# A nanobody against an MptE-like domain: review of the mutations

The site on this target, a 6-hydroxymethylpterin diphosphokinase MptE-like domain-containing protein from Desulfovibrionaceae, posed a problem of mixed chemistry. Acidic side chains, arginines and aromatic rings shared one surface, so a binder had to cover hydrophobic patches without burying charges that lacked partners. All structures and changes in binding described here were computed, and none was checked by experiment.

Target sequence: MLNITDFKDTHLGEAAWIVGNGPSLNQMDLRFLDGKVNFCMNRIYLGIDQFGFTPKYYTVEDNFVAEDTPEEINALPYCKFLPKDLNYCLGGGENVCWVDFLRRYETFPRFSPDAEELVYWGSTVTYLAIQLAYYMGCDPIYLIGVDFDYAVPGYATGPEITSQEADPNHFHPDYFGPGKRWHHPRLDLVGKAYIEARRFIEGRGRRIYNAGVGGKLSIFERVNYLDVR

Starting nanobody: EVQLVESGGGLVQPGRSLTLSCAASGFTDTDRAMGWYRQAPGKQRELVAAILRDKTNYADSVKGRFTISRDNAKNSIYLQMNSLRPEDTALYYCARAEPEEYGFIEIVWGQGTQVTVSS

Predicted starting complex, target first:
């Protein structure tokens, strides 16, 4: 098992690439990420052959993703940062670092100054990845595939959704295809979390940008990934 | 309201076996994780075993000795504890992960059943 303290400032001053799973990834050439400090999440593995890079760090925080695809997650060879409270369905291993992840807390949102102590929920796994990149000393932090846009189907009547069709919200139609569970998105909470991430990071003289193509994420300054790769 | 009632705890000698039972009620959704956690005096509560659908997960300290099972018809889970050791002495809690908004994990706990392994 990996210890979180072994990662503190291990990438000091290096750029980090936070790879969300939005459909905009299909419009980018991601091969440049191979060998870079990149943070991947959830069901990125459905696209690795297409994208042509090897994830360096992997994370998940959503219990439906973990409960519905535990064999796939457990089989991943990447360095994995997993919330401790998902140990009921996810396994340990030599490549696993368990993270103290606080889901419910007063004064939402908070951003962790020290991931070895605690990492805060921000309504998206991207926020968990940003906190890890910050802890590792990364600067700047680039987001790609974070489209900040969801199509919610008409049959979705509650906070939990079981898909009945191909997934239009991610790069792969089987991401949350028929039978997969996902949570009704709370872009209002995600937006608050991203605003706090920007405030925290920039307040300490570090930089965070949206390097994605398209999408509706305007909270972070946008840059062209072809200029900064 | 989800209620969980444990039974089957007791005093046993090292090397012996016990079966814990947890009767659950107050829900209609059988597709939720359930499990057993334990807390020894002065220690934090820790996962022992969990079951979700056909999949089971065990703490390393109990693998090969303990077996979790589920009977959906009786809304019950069980923990078969073999080759008990003094370090297995703890208060054992049944737990169920309940649906919650925004991907939160809300754990409902039973009252616990004491297992004491001592000669």
């Amino acid at each position: 098992m990996l210890n979180i303290t072994d990662f503190k400032d291990t990438h000091l001053g290096e750029a980090a690439w936070i790879v969300g799973n939005g459909p905009s990834l299909n419009q980018m050439d991601l091969r440049f990420l191979d060998g870079k400090v990149n943070f991947c999440m959830n069901r990125i593995y459905l696209g690795i052959d297409q994208f042509g890079f090897t994830p360096k760090y992997y994370t998940v925080e959503d219990n439906f993703v973990a409960e519905d695809t535990p064999e796939e997650i457990n089989a991943l060879p990447y360095c994995k940062f997993l919330p401790k409270d998902l140990n009921y369905c996810l396994g340990g291993g030599e490549n696993v670092c368990w993270v103290d992840f606080l889901r419910r807390y007063e004064t939402f949102p908070r951003f962790s100054p020290d991931a070895e102590e605690l990492v805060y929920w921000g309504s998206t796994v991207t926020y968990l990845a940003i906190q890890l990149a910050y802890y590792m000393g990364c600067d700047p932090i680039y987001l790609i595939g974070v489209d900040f846009d969801y199509a919610v189907p008409g049959y979705a009547t509650g906070p939990e959704i079981t898909s009945q069709e191909a997934d239009p919200n991610h790069f792969h139609p089987d991401y949350f295809g028929p039978g997969k569970r996902w949570h009704h998105p709370r872009l209002d909470l995600v937006g608050k979390a991203y605003i706090e991430a920007r405030r925290f990071i920039e307040g300490r003289g570090r930089r965070i940008y949206n390097a994605g193509v398209g999408g509706k994420l305007s909270i972070f300054e946008r840059v062209n990934y072809l200029d900064v790769r | 309201e989800v209620q969980l009632v444990e039974s089957g705890g007791g005093l046993v000698q090292p090397g012996r076996s016990l079966t814990l039972s947890c009767a659950a009620s107050g829900f209609t959704d059988t597709d939720r994780a359930m499990g057993w956690y334990r807390q020894a005096p002065g220690k934090q509560r820790e996962l022992v075993a969990a079951i979700l659908r056909d999949k089971t997960n065990y703490a390393d300290s109990v693998k090969g000795r303990f077996t979790i099972s589920r009977d959906n018809a009786k809304n019950s889970i069980y923990l078969q504890m073999n080759s008990l050791r003094p370090e297995d002495t703890a208060l054992y809690y049944c737990a169920r992960a309940e649906p919650e908004e925004y991907g939160f994990i809300e754990i409902v706990w039973g009252q616990g059943t004491q297992v004491t392994v001592s000669s």

Numbering is sequential along each chain and follows no antibody scheme. Every mutation was made in the binder, on the best design so far, called the incumbent.

## Trial 1: p.Leu52Tyr and p.Arg53His

Together, p.Leu52Tyr and p.Arg53His in CDR2 gave a large predicted loss. Binder Leu52 had rested against target Glu67, while binder Arg53 had hydrogen-bonded to that residue's backbone and formed a salt bridge with target Asp68. The variant could not be placed reliably, leaving the cause unresolved.

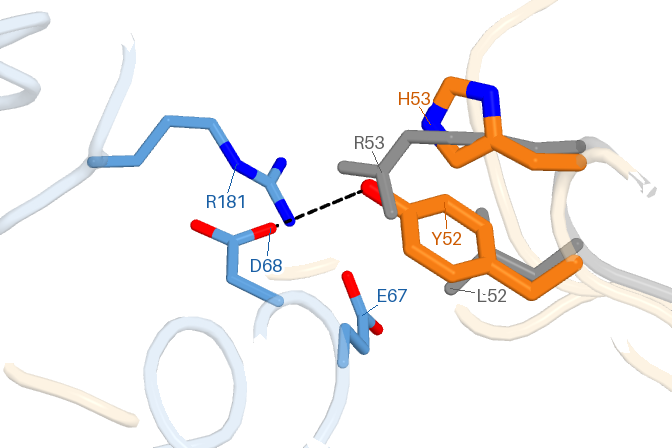
The p.Leu52Tyr and p.Arg53His sites, with old side chains gray, new ones orange, and target Glu67, Asp68 and Arg181 blue. The close-ups each come from a single predicted structure, whose polar contacts are dashed; the description keeps to bonds found in a majority of the models.

## Trial 2: p.Leu52Asn

The mutation p.Leu52Asn ranked lower than the incumbent. Asparagine still touched target Glu67, but binder Arg53 lost its backbone hydrogen bond there, and contacts around target Tyr88 rearranged. An amide may have been a poor substitute for leucine's similarly sized nonpolar surface.

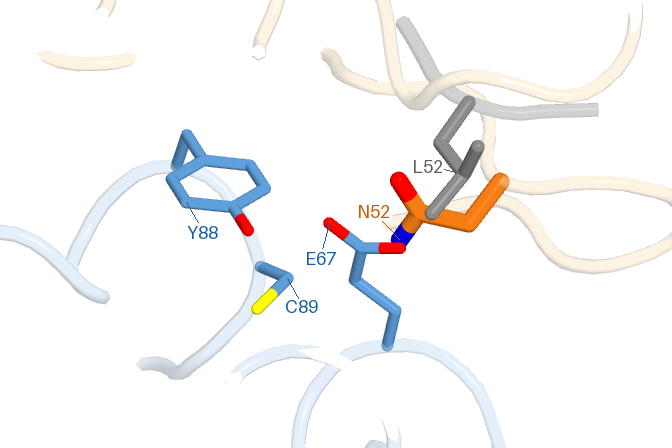
Mutation p.Leu52Asn with target Glu67, Tyr88 and Cys89.

## Trial 3: p.Tyr102Phe

In CDR3, p.Tyr102Phe was predicted to be tolerated, with no clear gain, and was not kept. Removing the hydroxyl cost a hydrogen bond to target Arg186, but the ring now met target Trp121 and Leu189 as well as that arginine. Broader packing plausibly offset the missing bond.

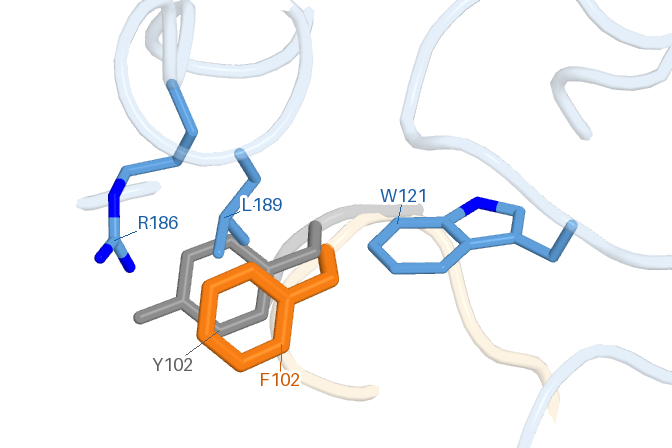
Mutation p.Tyr102Phe with target Trp121, Arg186 and Leu189.

## Trial 4: p.Glu100Val

With p.Glu100Val in CDR3, the ranking hardly moved and the incumbent stayed. Valine gave up a salt bridge to target Arg104 and only grazed it. Binder Glu106 took over the pairing, which may have compensated.

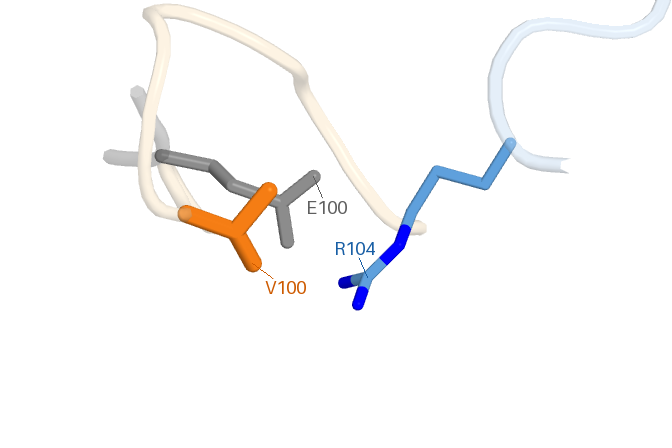
Mutation p.Glu100Val beside target Arg104.

## Trial 5: p.Arg32Trp and p.Leu52Lys

Combining p.Arg32Trp and p.Leu52Lys was predicted to be severely damaging. In CDR1, binder Arg32 had paired with target Glu160, though close to the like charge of target Arg181. Binder Leu52 had lain against target Glu67. No dependable model of the new complex emerged, so contacts could not explain the loss.

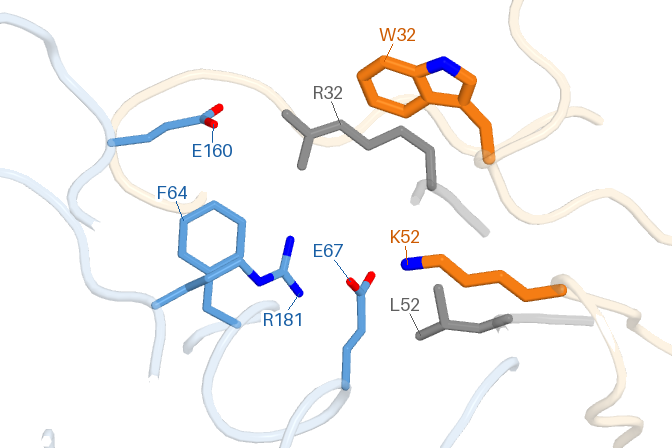
Mutations p.Arg32Trp and p.Leu52Lys with target Phe64, Glu67, Glu160 and Arg181.

## Trial 6: p.Lys55His and p.Tyr102Leu

Together, p.Lys55His and p.Tyr102Leu gave a predicted gain, and both were carried forward. In CDR2, histidine replaced lysine's salt bridge to target Glu71 with hydrogen bonds to Glu71 and the target's Cys89 backbone, lying against both and target Pro70. Binder Leu102 exchanged tyrosine's contacts with target Arg186 for nonpolar ones with target Trp121 and Leu189.

Elsewhere, binder Arg53 lost its salt bridge. A closer fit apparently outweighed the lost charge pairing, though neither mutation could be credited alone.

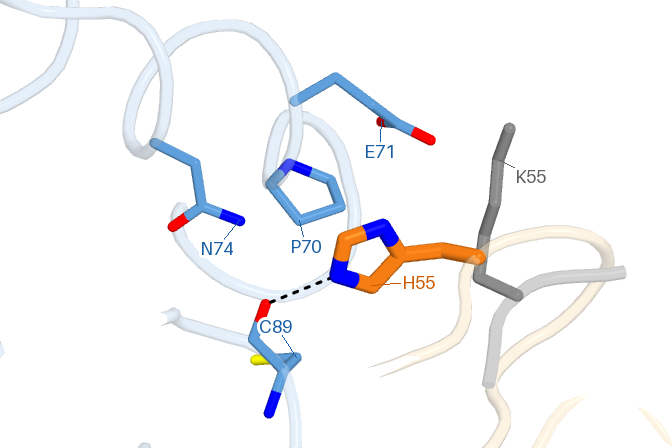
Mutation p.Lys55His with target Pro70, Glu71, Asn74 and Cys89.

## Trial 7: p.Asn57Gln and p.Gly103Asn

The design with p.Asn57Gln and p.Gly103Asn ranked higher and became the incumbent. In CDR2, binder Asn57 had bonded to the backbone of target Asn87 and Leu90. The longer glutamine instead hydrogen-bonded to target Asn74 and lay along target Tyr88, Cys89 and Leu90.

In CDR3, where glycine had scarcely reached the target, binder Asn103 hydrogen-bonded to target Glu61 and Trp121. The backbone of binder Leu102 also gained a bond to target His183. Either mutation could have supplied the gain.

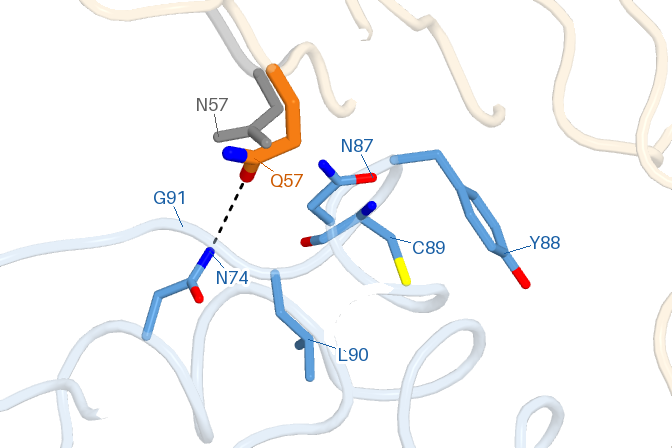
Mutation p.Asn57Gln with target Asn74, Asn87, Tyr88, Cys89 and Leu90.

## Trial 8: p.Leu52Tyr and p.Glu106Gln

The pair p.Leu52Tyr and p.Glu106Gln ranked far worse. Tyrosine kept contact with target Glu67 and added a hydrogen bond to target Arg181, but binder Arg53 lost its bond to the Glu67 backbone and binder Gln57 lost some packing. The larger ring may have displaced CDR2. Binder position 106 had no lasting contact before or after, although removing its charge could also have mattered.

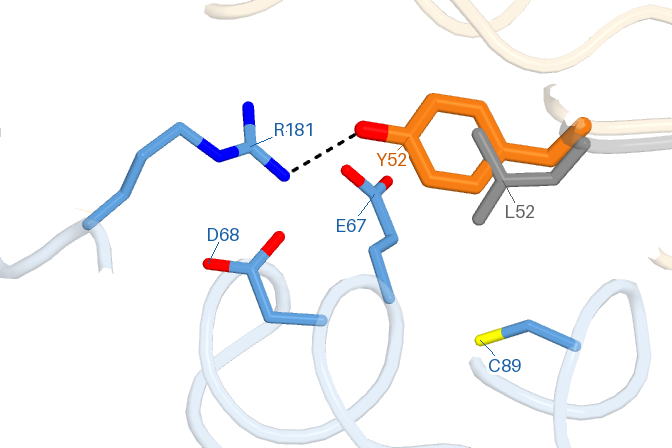
Mutation p.Leu52Tyr with target Glu67, Asp68, Cys89 and Arg181.

## Trial 9: p.Arg53Met and p.Pro99Tyr

Introducing p.Arg53Met and p.Pro99Tyr brought a large predicted loss. Methionine's side chain could not donate arginine's hydrogen bond to target Glu67, and tyrosine replaced a compact CDR3 proline that had touched target Phe64. Either might have hurt, but the variant's placement was too uncertain to tell.

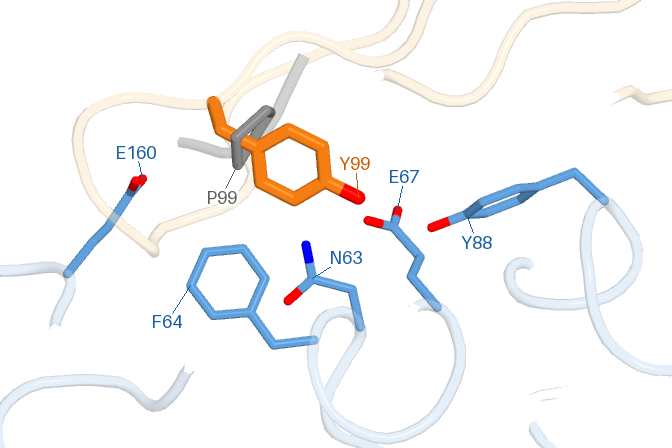
Mutation p.Pro99Tyr, laid onto the earlier design's pose, with target Asn63, Phe64, Glu67, Tyr88 and Glu160.

## Trial 10: p.His55Ala and p.Asn103His

With p.His55Ala and p.Asn103His, the design ranked lower. Alanine lost histidine's hold on target Pro70, Glu71 and Cys89, whereas binder His103 retained the bonds to target Glu61 and Trp121 and packed more widely. This pointed toward the truncation at binder position 55, without isolating it.

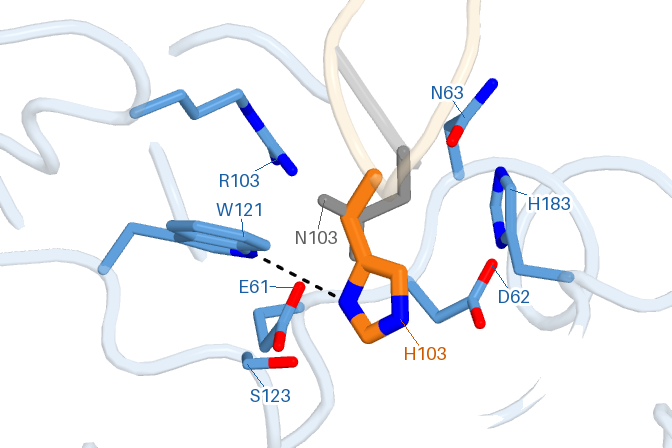
Mutation p.Asn103His with target Glu61, Asp62, Trp121, Ser123 and His183.

## Trial 11: p.Gln57Tyr

On its own, p.Gln57Tyr was predicted to be strongly damaging. The ring met target Gly91, abandoning glutamine's hydrogen bond to target Asn74 and its fit along target Tyr88 to Leu90. This spot seemed to suit a slender, flexible polar side chain.

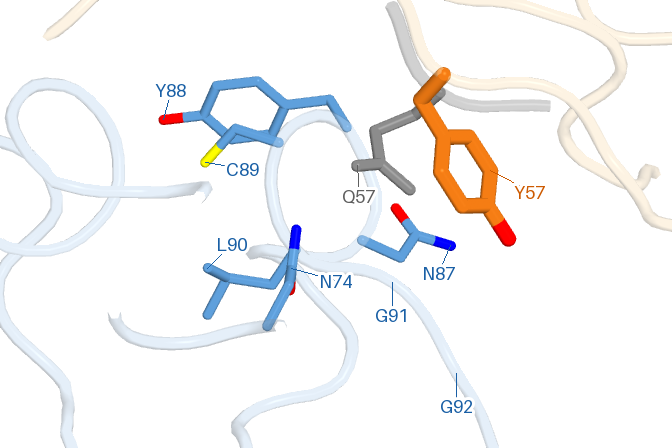
Mutation p.Gln57Tyr with target Asn74 and Asn87 through Gly92.

## Trial 12: p.Glu106Asp

Shortening a CDR3 side chain by p.Glu106Asp gave a predicted loss. Glutamate had made no persistent contact, and aspartate merely brushed target Arg104. However, binder Asn103 let go of target Trp121 and binder Leu102 lost its bond to target His183, suggesting an indirect effect on loop shape.

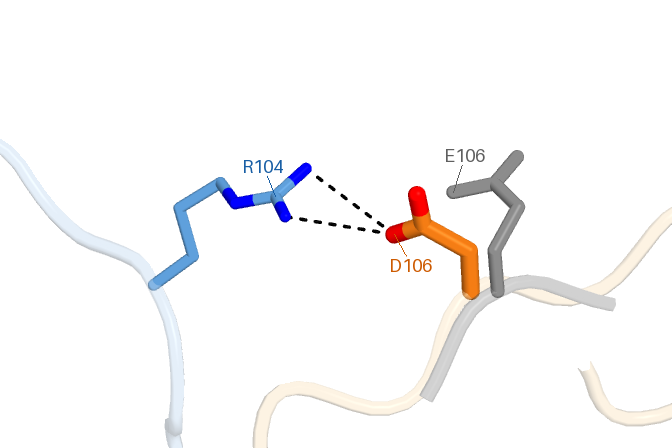
Mutation p.Glu106Asp beside target Arg104.

## Trial 13: p.Ala97Val

Enlarging a CDR3 side chain by p.Ala97Val was predicted to be advantageous, and the change was kept. Like alanine, valine sat against target Tyr88, while binder Ile105 regained contact with target Arg103. The added methyl groups may have filled space beside the ring or steadied the loop.

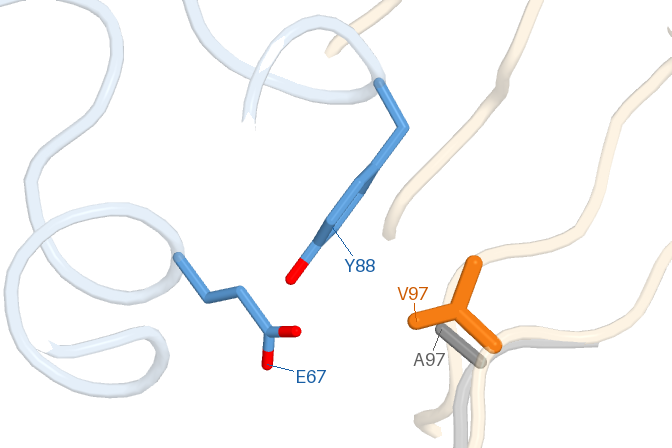
Mutation p.Ala97Val with target Glu67 and Tyr88.

## Trial 14: p.His55Glu and p.Phe104Tyr

The combination of p.His55Glu and p.Phe104Tyr ranked far lower. Glutamate lost histidine's hydrogen bonds and put a negative charge beside target Glu71. Binder Tyr104 preserved phenylalanine's contacts with target Arg103, Arg104 and Trp121, but binder Gln57, Leu102 and Asn103 lost hydrogen bonds. Repulsion was a likely contributor, though the new hydroxyl was never tested separately.

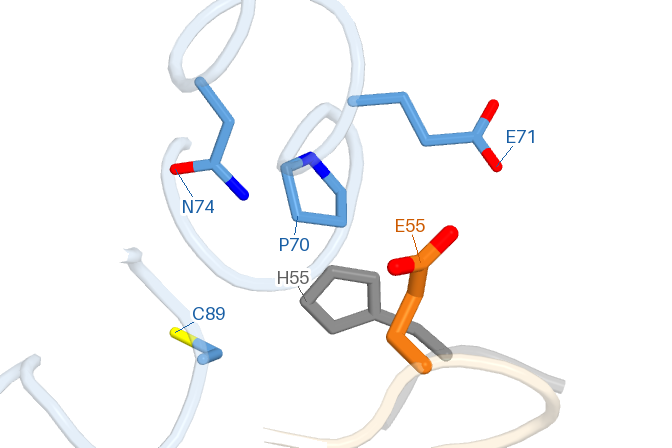
Mutation p.His55Glu with target Pro70, Glu71, Asn74 and Cys89.

## Trial 15: p.Asn103Gly

The reversion p.Asn103Gly ranked about level, so asparagine stayed. Glycine surrendered hydrogen bonds to target Glu61, Asp62, Arg103 and Trp121, which perhaps had only repaid the cost of shedding water. By inference, p.Asn57Gln mattered more in trial 7, although the background now included binder Val97.

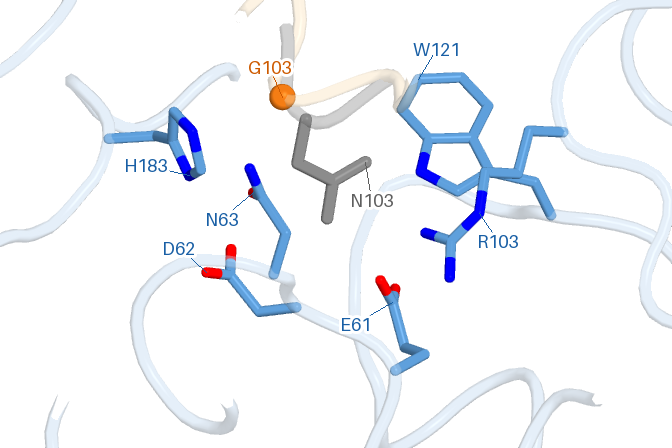
Mutation p.Asn103Gly with target Glu61, Asp62, Arg103, Trp121 and His183.

## Trial 16: p.Leu102Val and p.Asn103Phe

Pairing p.Leu102Val with p.Asn103Phe produced a large predicted loss. The binder shifted, both positions disengaged from target Trp121 and His183, and binder Phe104 left target Arg103 and Trp121. The loop may have been unable to seat a β-branched residue beside a bulky ring.

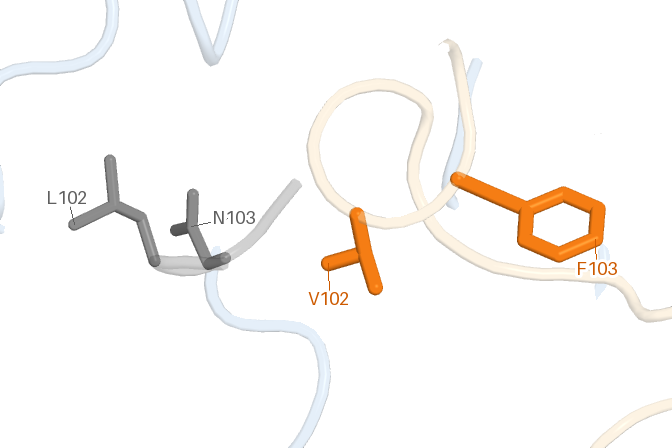
Mutations p.Leu102Val and p.Asn103Phe, with the old binder laid onto the new pose and no target residue near enough to draw.

## Trial 17: p.Arg53His and p.Asn103Ile

Together, p.Arg53His and p.Asn103Ile ranked much worse. Histidine lost arginine's bond to the target's Glu67 backbone. Isoleucine still touched target Trp121 and His183 but lacked asparagine's hydrogen bonds, and binder Leu102 slipped off target Leu189. Disruption of either loop could have been responsible.

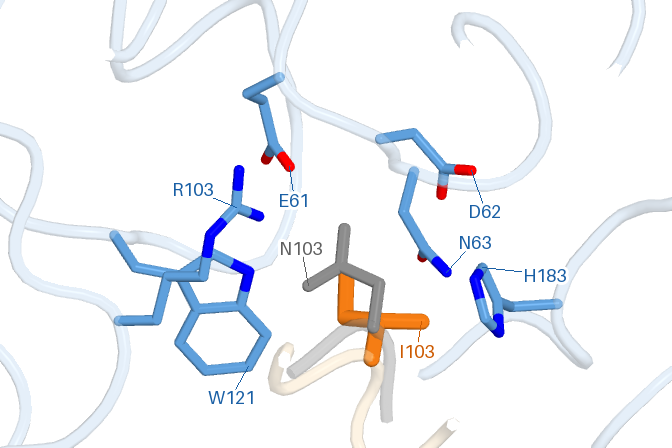
Mutation p.Asn103Ile with target Glu61, Asp62, Trp121 and His183.

## The final design: p.Lys55His, p.Asn57Gln, p.Ala97Val, p.Tyr102Leu and p.Gly103Asn

The incumbent from trial 13 was the best overall. It ranked far higher than the starting nanobody, and its interface was predicted with confidence.

Final sequence: EVQLVESGGGLVQPGRSLTLSCAASGFTDTDRAMGWYRQAPGKQRELVAAILRDHTQYADSVKGRFTISRDNAKNSIYLQMNSLRPEDTALYYCARVEPEELNFIEIVWGQGTQVTVSS

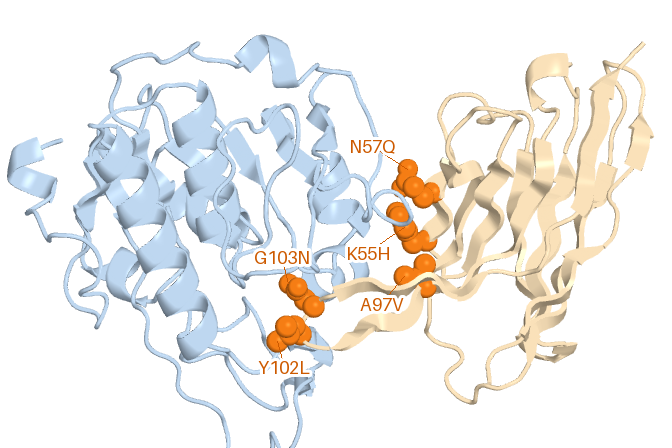
The final complex, with the target pale blue, the binder pale orange and side chains that differ from the start as orange spheres.

## What this target wants from a binder

In the binder's CDR2, the predictions favored a moderately sized nonpolar residue at 52 and arginine at 53, both meeting target Glu67. They also favored polar side chains that could pack as well as hydrogen-bond: binder His55 at target Glu71 and Cys89, and binder Gln57 between target Asn74 and the Tyr88 loop.

In CDR3, the preferred design covered the target's aromatic rings, with binder Val97 on target Tyr88 and binder Leu102 and Phe104 around target Trp121. Binder position 103 accepted glycine or asparagine, and the salt bridge from binder Glu100 appeared replaceable.

The predictions argued against asparagine at binder position 52, tyrosine at 57 and aspartate at 106. Paired mutations gave less certain warnings against tyrosine or lysine at 52, replacing Arg53, alanine or an acid at 55, and bulky hydrophobic residues at 103. A new contact was a poor guide to predicted binding when neighbouring residues lost theirs.